Mutating a minibinder against a cupin protein

The target is a cupin domain-containing protein from an Actinomycetes bacterium.

Target sequence: MAPNGWFKENLANVQGFEHPTAGKAYMFGESRPYERYRDLGINIRVLEPGQPASPYHSEGVEEFFIVLGGECLAVVEDEEVPLRKWDFLHCPPRTAHVIVGAGDGPATVLMVSGRRSEDPPHYPVSEIAGRYGASVETPTDNPAEGFEQLGWERRLDPVPFPWPPE

Starting binder: MKFVDLMENLTDEQFEELAKKMPKKHYEYLSKKNGGDIKAAVLEYVDILLGDVPISKSAMKSPEAVHKNILFFIEMGPFLNGFS

Predicted starting complex, target first:
């Protein structure tokens, strides 16, 4: 589809995936793995109230988040931070966090991260993140172990983007 | 060290399992690109997916741990973008 290295794609044409606990994720790129960008990872998340986007974790790269619609909260270094449409949250490297849907309807969040971390992610224990079902029981640096501890299914169901522009 | 460097010790059965979990469109494209060589197709896909992803100590313990962790990333790829 994009033999010369660049491409354009609308979210209406993106195959999304829904996780029973972590909500919906959308990534651009036809005929490619979702992380074909060399320096950055980018995704759009749609989170129902109470859905954590991930286990509570930190990474060796910076990440930032922009709320595109609805309401959510972040647990950042064991502090709850309410987020609303157009809020920006920046997490420097090794900042523990999780984004959780809130309010009365879905939250839509743009998430961007660096891709060149020398360290695996770290999953610390957090009582506060645990209230949202997003805390491991024992610290780990292995995402598969984190999912196992949380009992999160390894199941993704295909789902279209709910708000196509046309 | 990359995940693809650790895959040289995987069995044919382990490669076949990874191939089954690849997205169908990518499997068909990469298989054709590599002349029907399933192992080459899987290796290329994993390199695209996990190129410079850091490897935890537990994932490096054995070929079985490597296989399990790669399978996890293939299955959960879209969800894990926030971890990269």
């Amino acid at each position: 589809m994009a033999p010369n290295g660049w491409f354009k794609e609308n979210l209406a044409n993106v195959q999304g995936f829904e996780h029973p606990t972590a909500g919906k994720a959308y990534m651009f790129g036809e005929s490619r793995p979702y992380e074909r960008y060399r320096d950055l990872g980018i995704n759009i998340r749609v989170l129902e109230p109470g859905q954590p986007a991930s286990p509570y974790h930190s990474e060796g790269v910076e990440e930032f988040f922009i709320v595109l619609g609805g309401e959510c909260l972040a647990v950042v270094e064991d502090e709850e931070v309410p987020l609303r449409k157009w809020d920006f949250l920046h997490c420097p490297p090794r900042t523990a966090h999780v984004i959780v849907g809130a309010g009365d309807g879905p939250a839509t969040v743009l998430m961007v991260s660096g891709r060149r971390s020398e360290d695996p992610p770290h999953y610390p224990v957090s009582e506060i993140a645990g209230r949202y079902g997003a805390s491991v029981e024992t610290p780990t640096d292995n995402p598969a172990e984190g999912f196992e501890q949380l009992g999160w299914e390894r199941r993704l169901d295909p789902v279209p983007f709910p708000w196509p522009p046309e | 060290m990359k995940f693809v460097d650790l895959m040289e010790n995987l069995t044919d059965e382990q490669f076949e399992e990874l191939a089954k979990k690849m997205p169908k469109k990518h499997y068909e494209y990469l298989s054709k690109k590599n002349g029907g060589d399933i192992k080459a197709a899987v290796l290329e896909y994993v390199d695209i997916l996990l190129g410079d992803v850091p490897i935890s100590k537990s994932a490096m313990k054995s070929p079985e741990a490597v296989h399990k962790n790669i399978l996890f990333f293939i299955e959960m790829g879209p969800f894990l973008n926030g971890f990269s």

All structures and outcomes here are computed predictions, with nothing measured in a laboratory.

We begin with two binder loop mutations, Pro54 to Leu and Ser56 to Asp. Pro54 lies along target residues Ser117 through Pro120, while Ser56 touches target Asp141 and hydrogen-bonds to Asn142. The variant ranks lower than the start, which remains our incumbent. Leucine reaches only target Glu118, and the new aspartate sits near target Asp141, so lost packing and charge repulsion may both contribute.

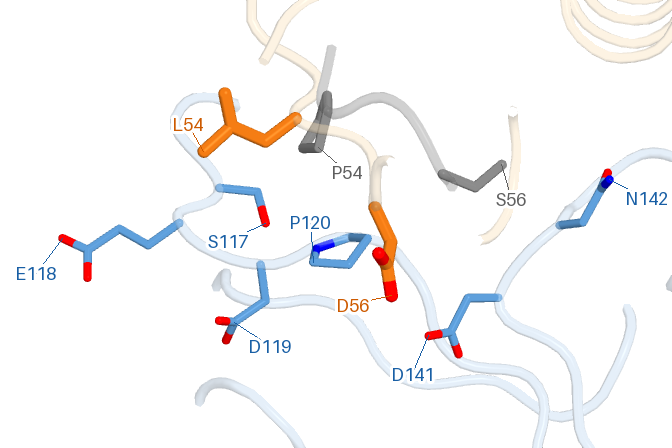
Pro54 to Leu and Ser56 to Asp, with old side chains gray, new ones orange, and target Ser117 through Pro120, Asp141 and Asn142 blue. Each close-up shows one of several predicted models, with close polar atoms joined by dashes; some don't hold up in repeat predictions, and the text doesn't count them.

Next come Ser56 to Gln and, in the binder's tail, Gly82 to Met. The glycine only grazes target Asn43, Glu59 and Glu63. The modelled interaction gets weaker. Methionine gains packing against target Ala25, Met27, Asn43 and Arg45, but glutamine loses the hydrogen bond to target Asn142. Extra contact alone is apparently not enough.

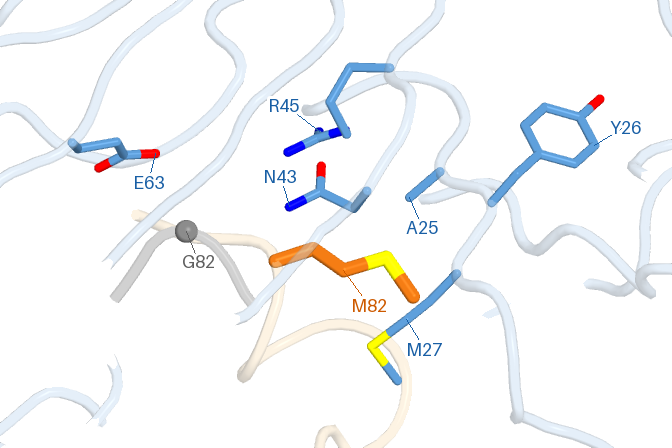
Gly82 to Met beside target Ala25, Met27, Asn43 and Arg45.

Now take Ser58 to Ile with Phe79 to Ile. Ser58, in a helix, hydrogen-bonds to target Asn142 and Glu145; Phe79, in the tail, rests against target Ala22, Arg45 and Leu156. This pair comes out behind in the prediction. The Ile58 side chain cannot form hydrogen bonds, and the smaller Ile79 meets target Ala25 and Leu156. Binder Glu75 also loses its salt bridge to target Arg154, so there are several plausible causes.

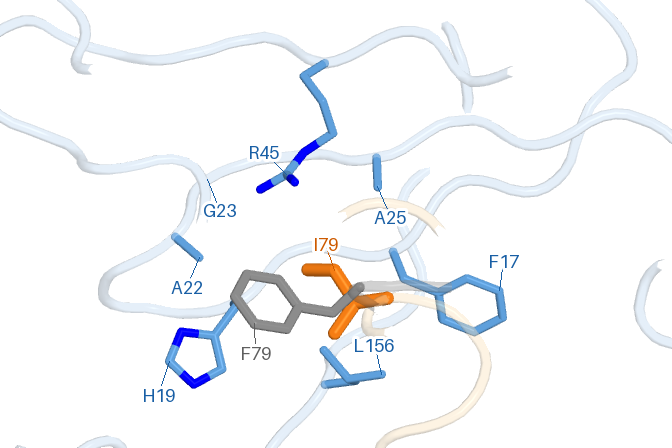
Phe79 to Ile among target Ala22, Ala25, Arg45 and Leu156.

Ser56 to Arg and Phe79 to His revisit the serine bonded to target Asn142 and the ring against target Leu156. Together they are expected to hurt. Arginine forms a salt bridge with target Asp141, but binder Ser58 loses its bond to target Asn142, and histidine moves to target Ala25 and Met27. A more polar ring may be a poor substitute for phenylalanine here.

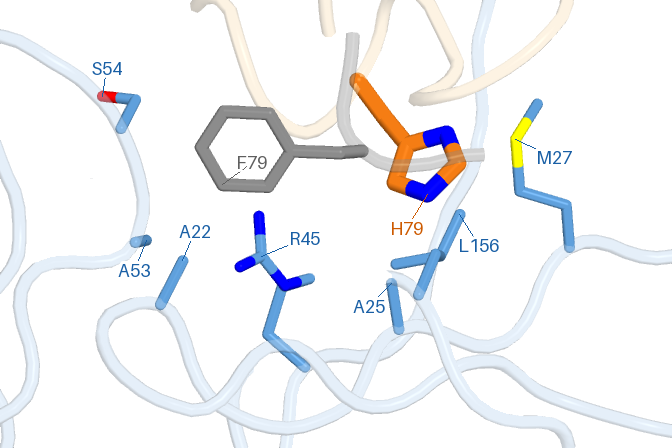
Phe79 to His with target Ala22, Ala25, Met27, Arg45 and Leu156.

What about Phe72 to Asp with Phe79 to Tyr? Phe72, on the helix before the tail, contacts target Pro143, Ala144, Phe147 and Arg154, while Phe79 has the partners we just saw. The variant ranks far lower. The binder cannot be placed reliably, so we have no new contacts to read. Putting a charge into a largely nonpolar patch is a likely problem, though tyrosine may contribute.

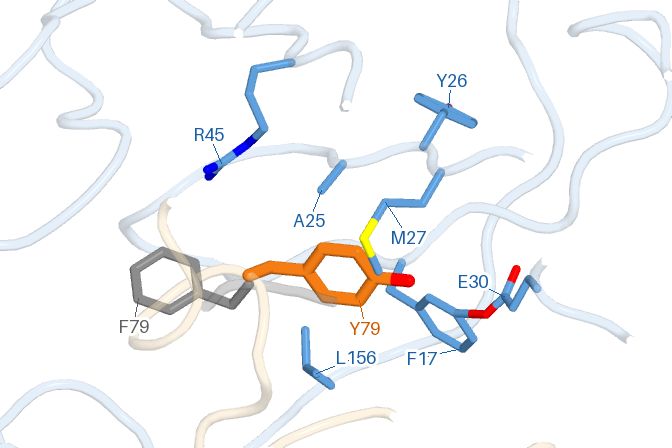
Phe79 to Tyr near target Phe17, Ala25, Arg45 and Leu156.

Staying with that patch, we pair Phe72 to Met with Asn81 to Gly, at a tail residue that touches target Met27. The result is predicted to be neutral, and the incumbent stays. Methionine retains target Ala144, Phe147 and Arg154, while the glycine backbone bonds to target His57. A flexible hydrophobic chain seems able to stand in for the ring, at least in this pairing.

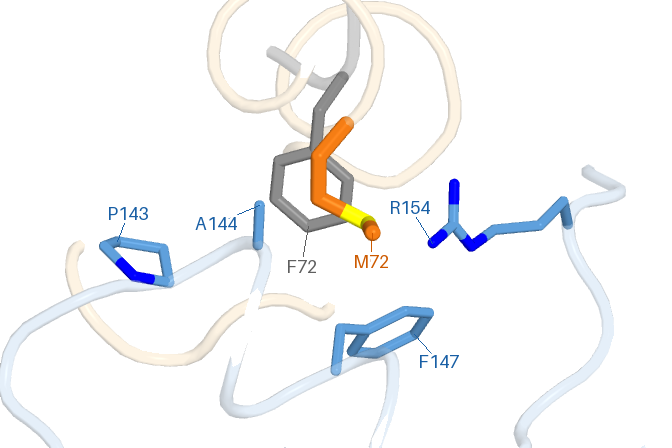
Phe72 to Met against target Pro143, Ala144, Phe147 and Arg154.

Asn81 to Pro and Phe83 to Val both alter the tail, where the old residues touch target Met27 and Ser54, respectively. The modelled interaction gets stronger, and this becomes the incumbent. The binder shifts: proline settles against target His57, Glu59 and Pro121, and the backbones of binder Val83 and Ser84 bond to target Arg115. Proline restricts backbone motion and may help shape the tail for those bonds, but we cannot divide the credit.

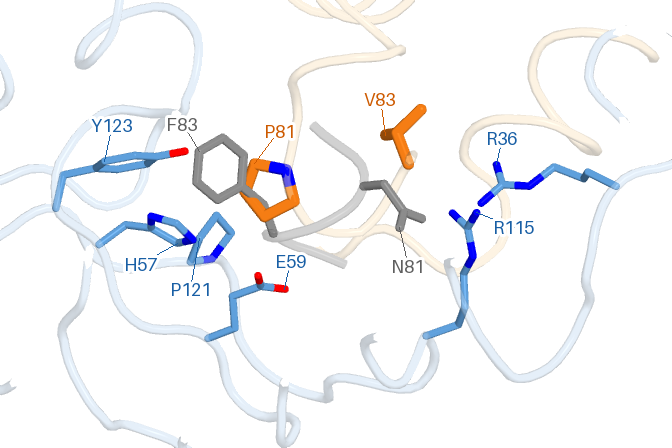
Asn81 to Pro and Phe83 to Val near target His57, Glu59, Arg115 and Pro121, with the old binder overlaid on the new pose.

On that background come Ser56 to Asp and Phe72 to Leu. The serine still bonds to target Asn142, and the ring still covers the patch around target Phe147. This is predicted to be strongly deleterious. Leucine misses target Pro143, and although the aspartate backbone bonds to target Asn142, binder Ser58 loses its hydrogen bonds. Reduced packing and a disturbed polar network could each matter.

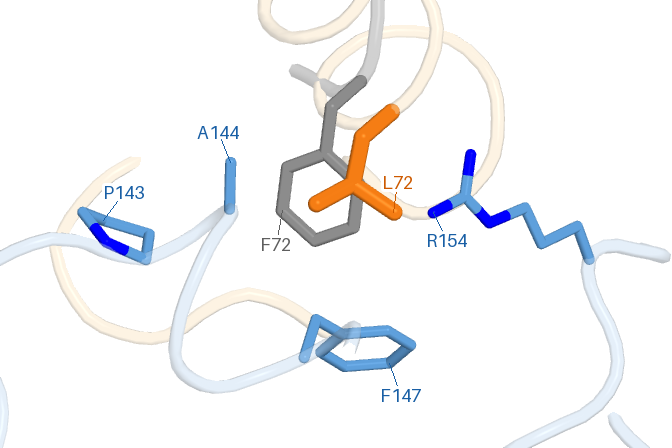
Phe72 to Leu facing target Pro143, Ala144, Phe147 and Arg154.

Consider His26 to Ala with Ser84 to Asn. The helical histidine leans on target Pro33, and the terminal serine's backbone bonds to target Arg115. The pair comes out ahead in the prediction, so both mutations carry forward. Those contacts persist, and binder Ile48 gains packing on target Tyr34, while some packing elsewhere disappears. The contacts offer no clear explanation.

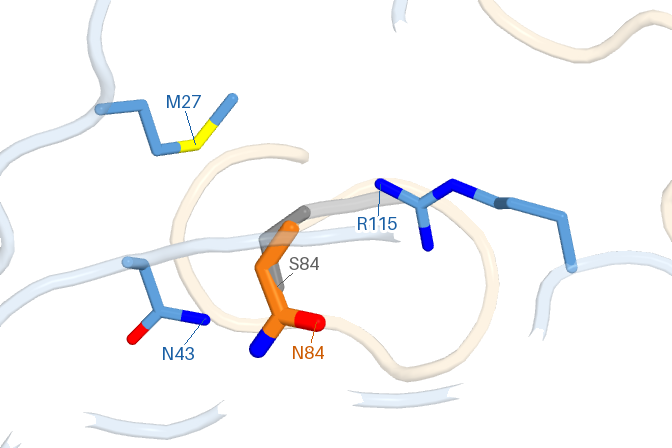
Ser84 to Asn beside target Met27, Asn43 and Arg115.

We turn to Asp47 to Leu and Leu80 to Gln. Asp47, in a helix, has no consistent target partner; Leu80, in the tail, lies against target Phe147. The modelled interaction gets much weaker. Leu47 merely brushes target Arg36, glutamine still meets target Phe147, and hydrogen bonds from binder Ser56 and Ser58 are lost. A polar amide may suit that aromatic surface less well than leucine does.

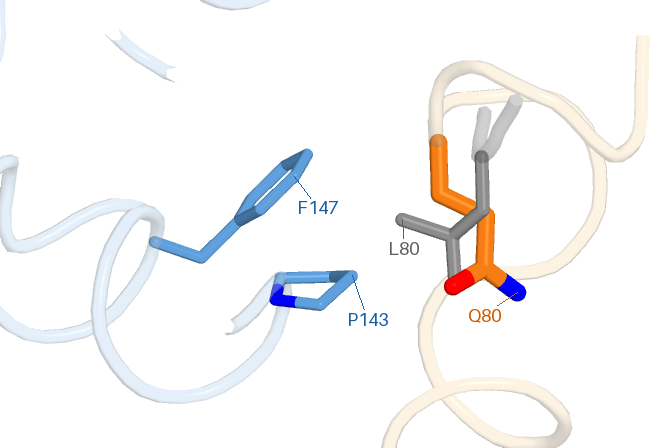
Leu80 to Gln next to target Pro143 and Phe147.

Phe72 to Gln and Gly82 to Trp change the ring on target Phe147 and a glycine whose backbone now bonds to target Arg115. This variant falls far behind in the prediction. Glutamine keeps much of the patch but loses target Ala144; tryptophan reaches target Pro121 and Pro143 but gives up the backbone bond. Polarity at the first site and bulk at the second are both suspects.

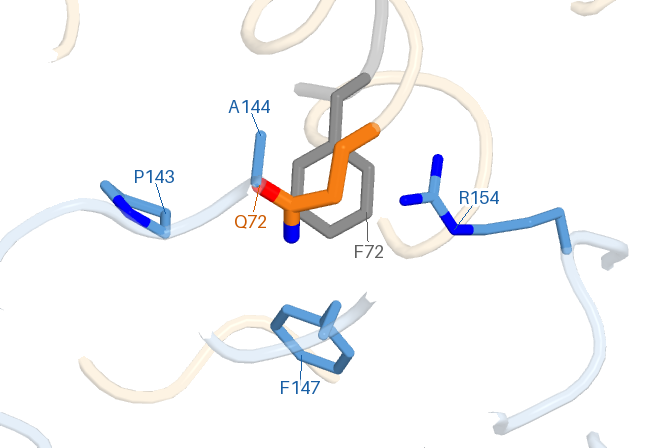
Phe72 to Gln with target Pro143, Ala144, Phe147 and Arg154.

Here are two helix mutations, Tyr29 to Val and Glu75 to Arg. The tyrosine contacts target Tyr34, and the glutamate forms a salt bridge with target Arg154. They are expected to hurt considerably. Valine keeps its partner, while arginine touches target Arg154 and bonds to its backbone. Replacing an attractive charge pair with two positive charges is the likely cost, though the tail also loses contacts.

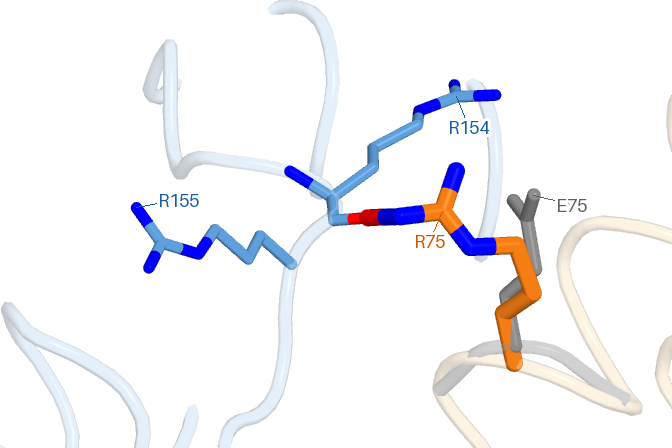
Glu75 to Arg alongside target Arg154 and Arg155.

Ala26 to Met and Asn84 to Gln return to the residue on target Pro33 and the terminus bonded to target Arg115. The variant ranks much lower than the incumbent. Methionine stays on the proline, whereas glutamine trades the backbone bond for hydrogen bonds to target Asn43 and Ser113 and packing on Met27 and Gly41. The original tail anchor may be worth more than its replacements.

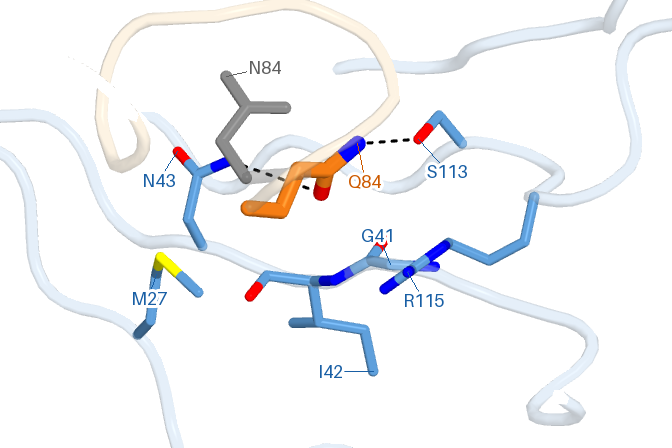
Asn84 to Gln among target Met27, Gly41, Asn43, Ser113 and Arg115.

Now we have Ser56 to Pro with Phe73 to Tyr. The serine touches target Asp141 and bonds to Asn142; the helical phenylalanine only skims target Pro143. The combination is predicted to be beneficial and becomes the incumbent. Proline keeps the packing without the hydrogen bond, tyrosine remains peripheral, and binder Asp52 gains contact with target Arg116. The serine's bond is therefore dispensable here, perhaps because a stiffer loop compensates.

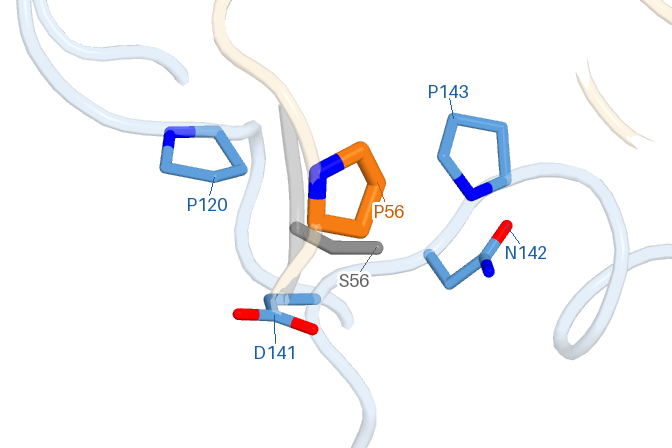
Ser56 to Pro near target Pro120, Asp141, Asn142 and Pro143.

Take Lys25 to Gln and Pro81 to Gln. The helical lysine rests on target Pro33, and the proline on target His57, Glu59 and Pro121. The modelled interaction becomes far weaker. Gln25 has no lasting contact, and Gln81 scarcely reaches target Arg115. Since glycine at position 81 was tolerated in an earlier pairing, proline may matter particularly for the tail's present arrangement.

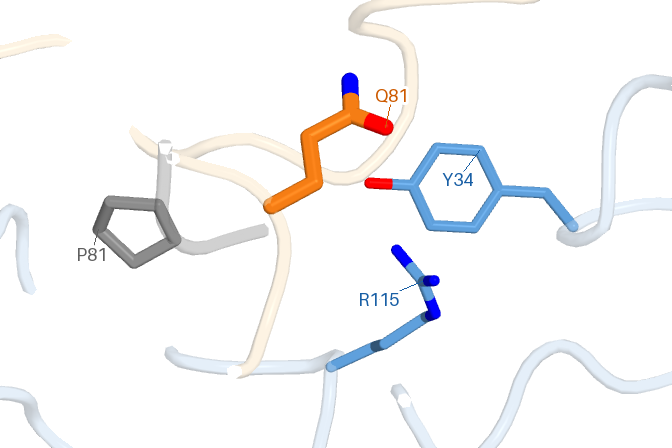
Pro81 to Gln with target Tyr34 and Arg115, the old binder superimposed on the new pose.

Tyr29 to Val appears again, now with Asp52 to Ser in a loop. The old residues touch target Tyr34 and Arg116, respectively. The variant ranks about level with the incumbent, which we keep. Both smaller side chains retain their partners. This tolerance suggests that Glu75 to Arg caused most of the earlier drop, although the background has changed.

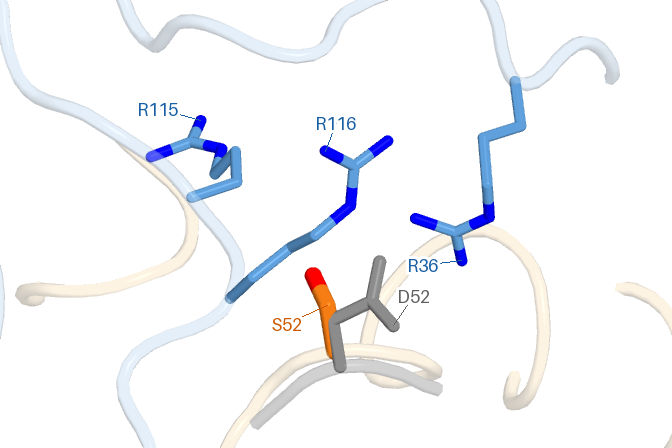
Asp52 to Ser beside target Arg36, Arg115 and Arg116.

With Pro56 to Glu and Met76 to Ile, we change the proline on target Asp141 and Asn142 and a helical methionine on target Phe147, Arg154 and Leu156. The pair is predicted to be highly deleterious. Both retain those partners, and glutamate even bonds to target Asn142, but binder Lys25, Leu30 and Asp52 lose contacts. A looser loop, an acid near target Asp141, or a beta-branched residue in the helix could be responsible.

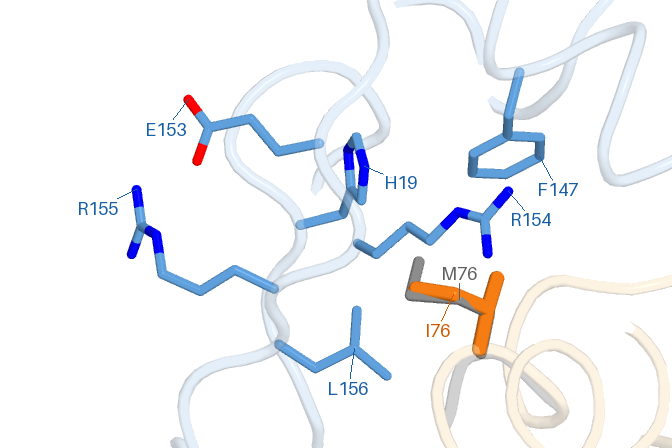
Met76 to Ile against target Phe147, Arg154 and Leu156.

The best design overall carries His26 to Ala, Ser56 to Pro, Phe73 to Tyr, Asn81 to Pro, Phe83 to Val and Ser84 to Asn. It ranks far higher than the start, and its interface is predicted with confidence.

Final binder: MKFVDLMENLTDEQFEELAKKMPKKAYEYLSKKNGGDIKAAVLEYVDILLGDVPIPKSAMKSPEAVHKNILFYIEMGPFLPGVN

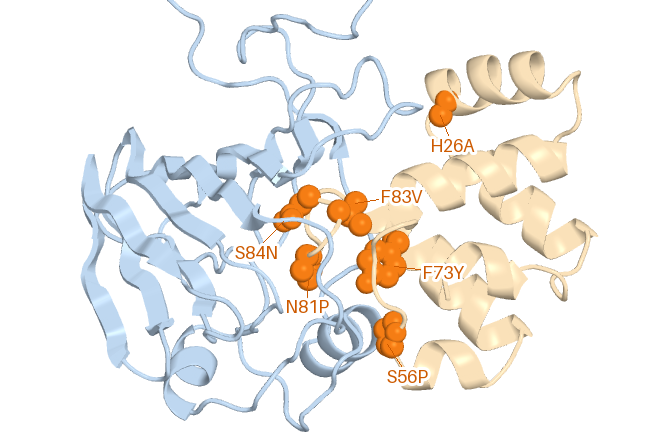
The final complex, with the target pale blue, the binder pale orange, and side chains that differ from the start as orange spheres.

So what does this target want? Bearing in mind that the mutations came in pairs, the predictions favor hydrophobic binder residues around target Phe147 and Leu156: Phe72, Met76, Pro78, Phe79 and Leu80. Beside them, they favor an acid at binder position 75 for target Arg154, and hydrogen bonds from binder Ser58 and Asn69 to target Asn142. They favor prolines at binder positions 54, 56 and 81, and a Gly82, Val83, Asn84 tail that offers its backbone to target Arg115. Against target Pro33 and Tyr34, modest side chains at binder positions 26 and 29 appear sufficient.

The predictions argue against polar replacements at binder positions 72, 79 and 80, an acid at 56, a positive charge at 75, and bulk at 82. They also caution against gaining new contacts at the expense of the tail's backbone bonds.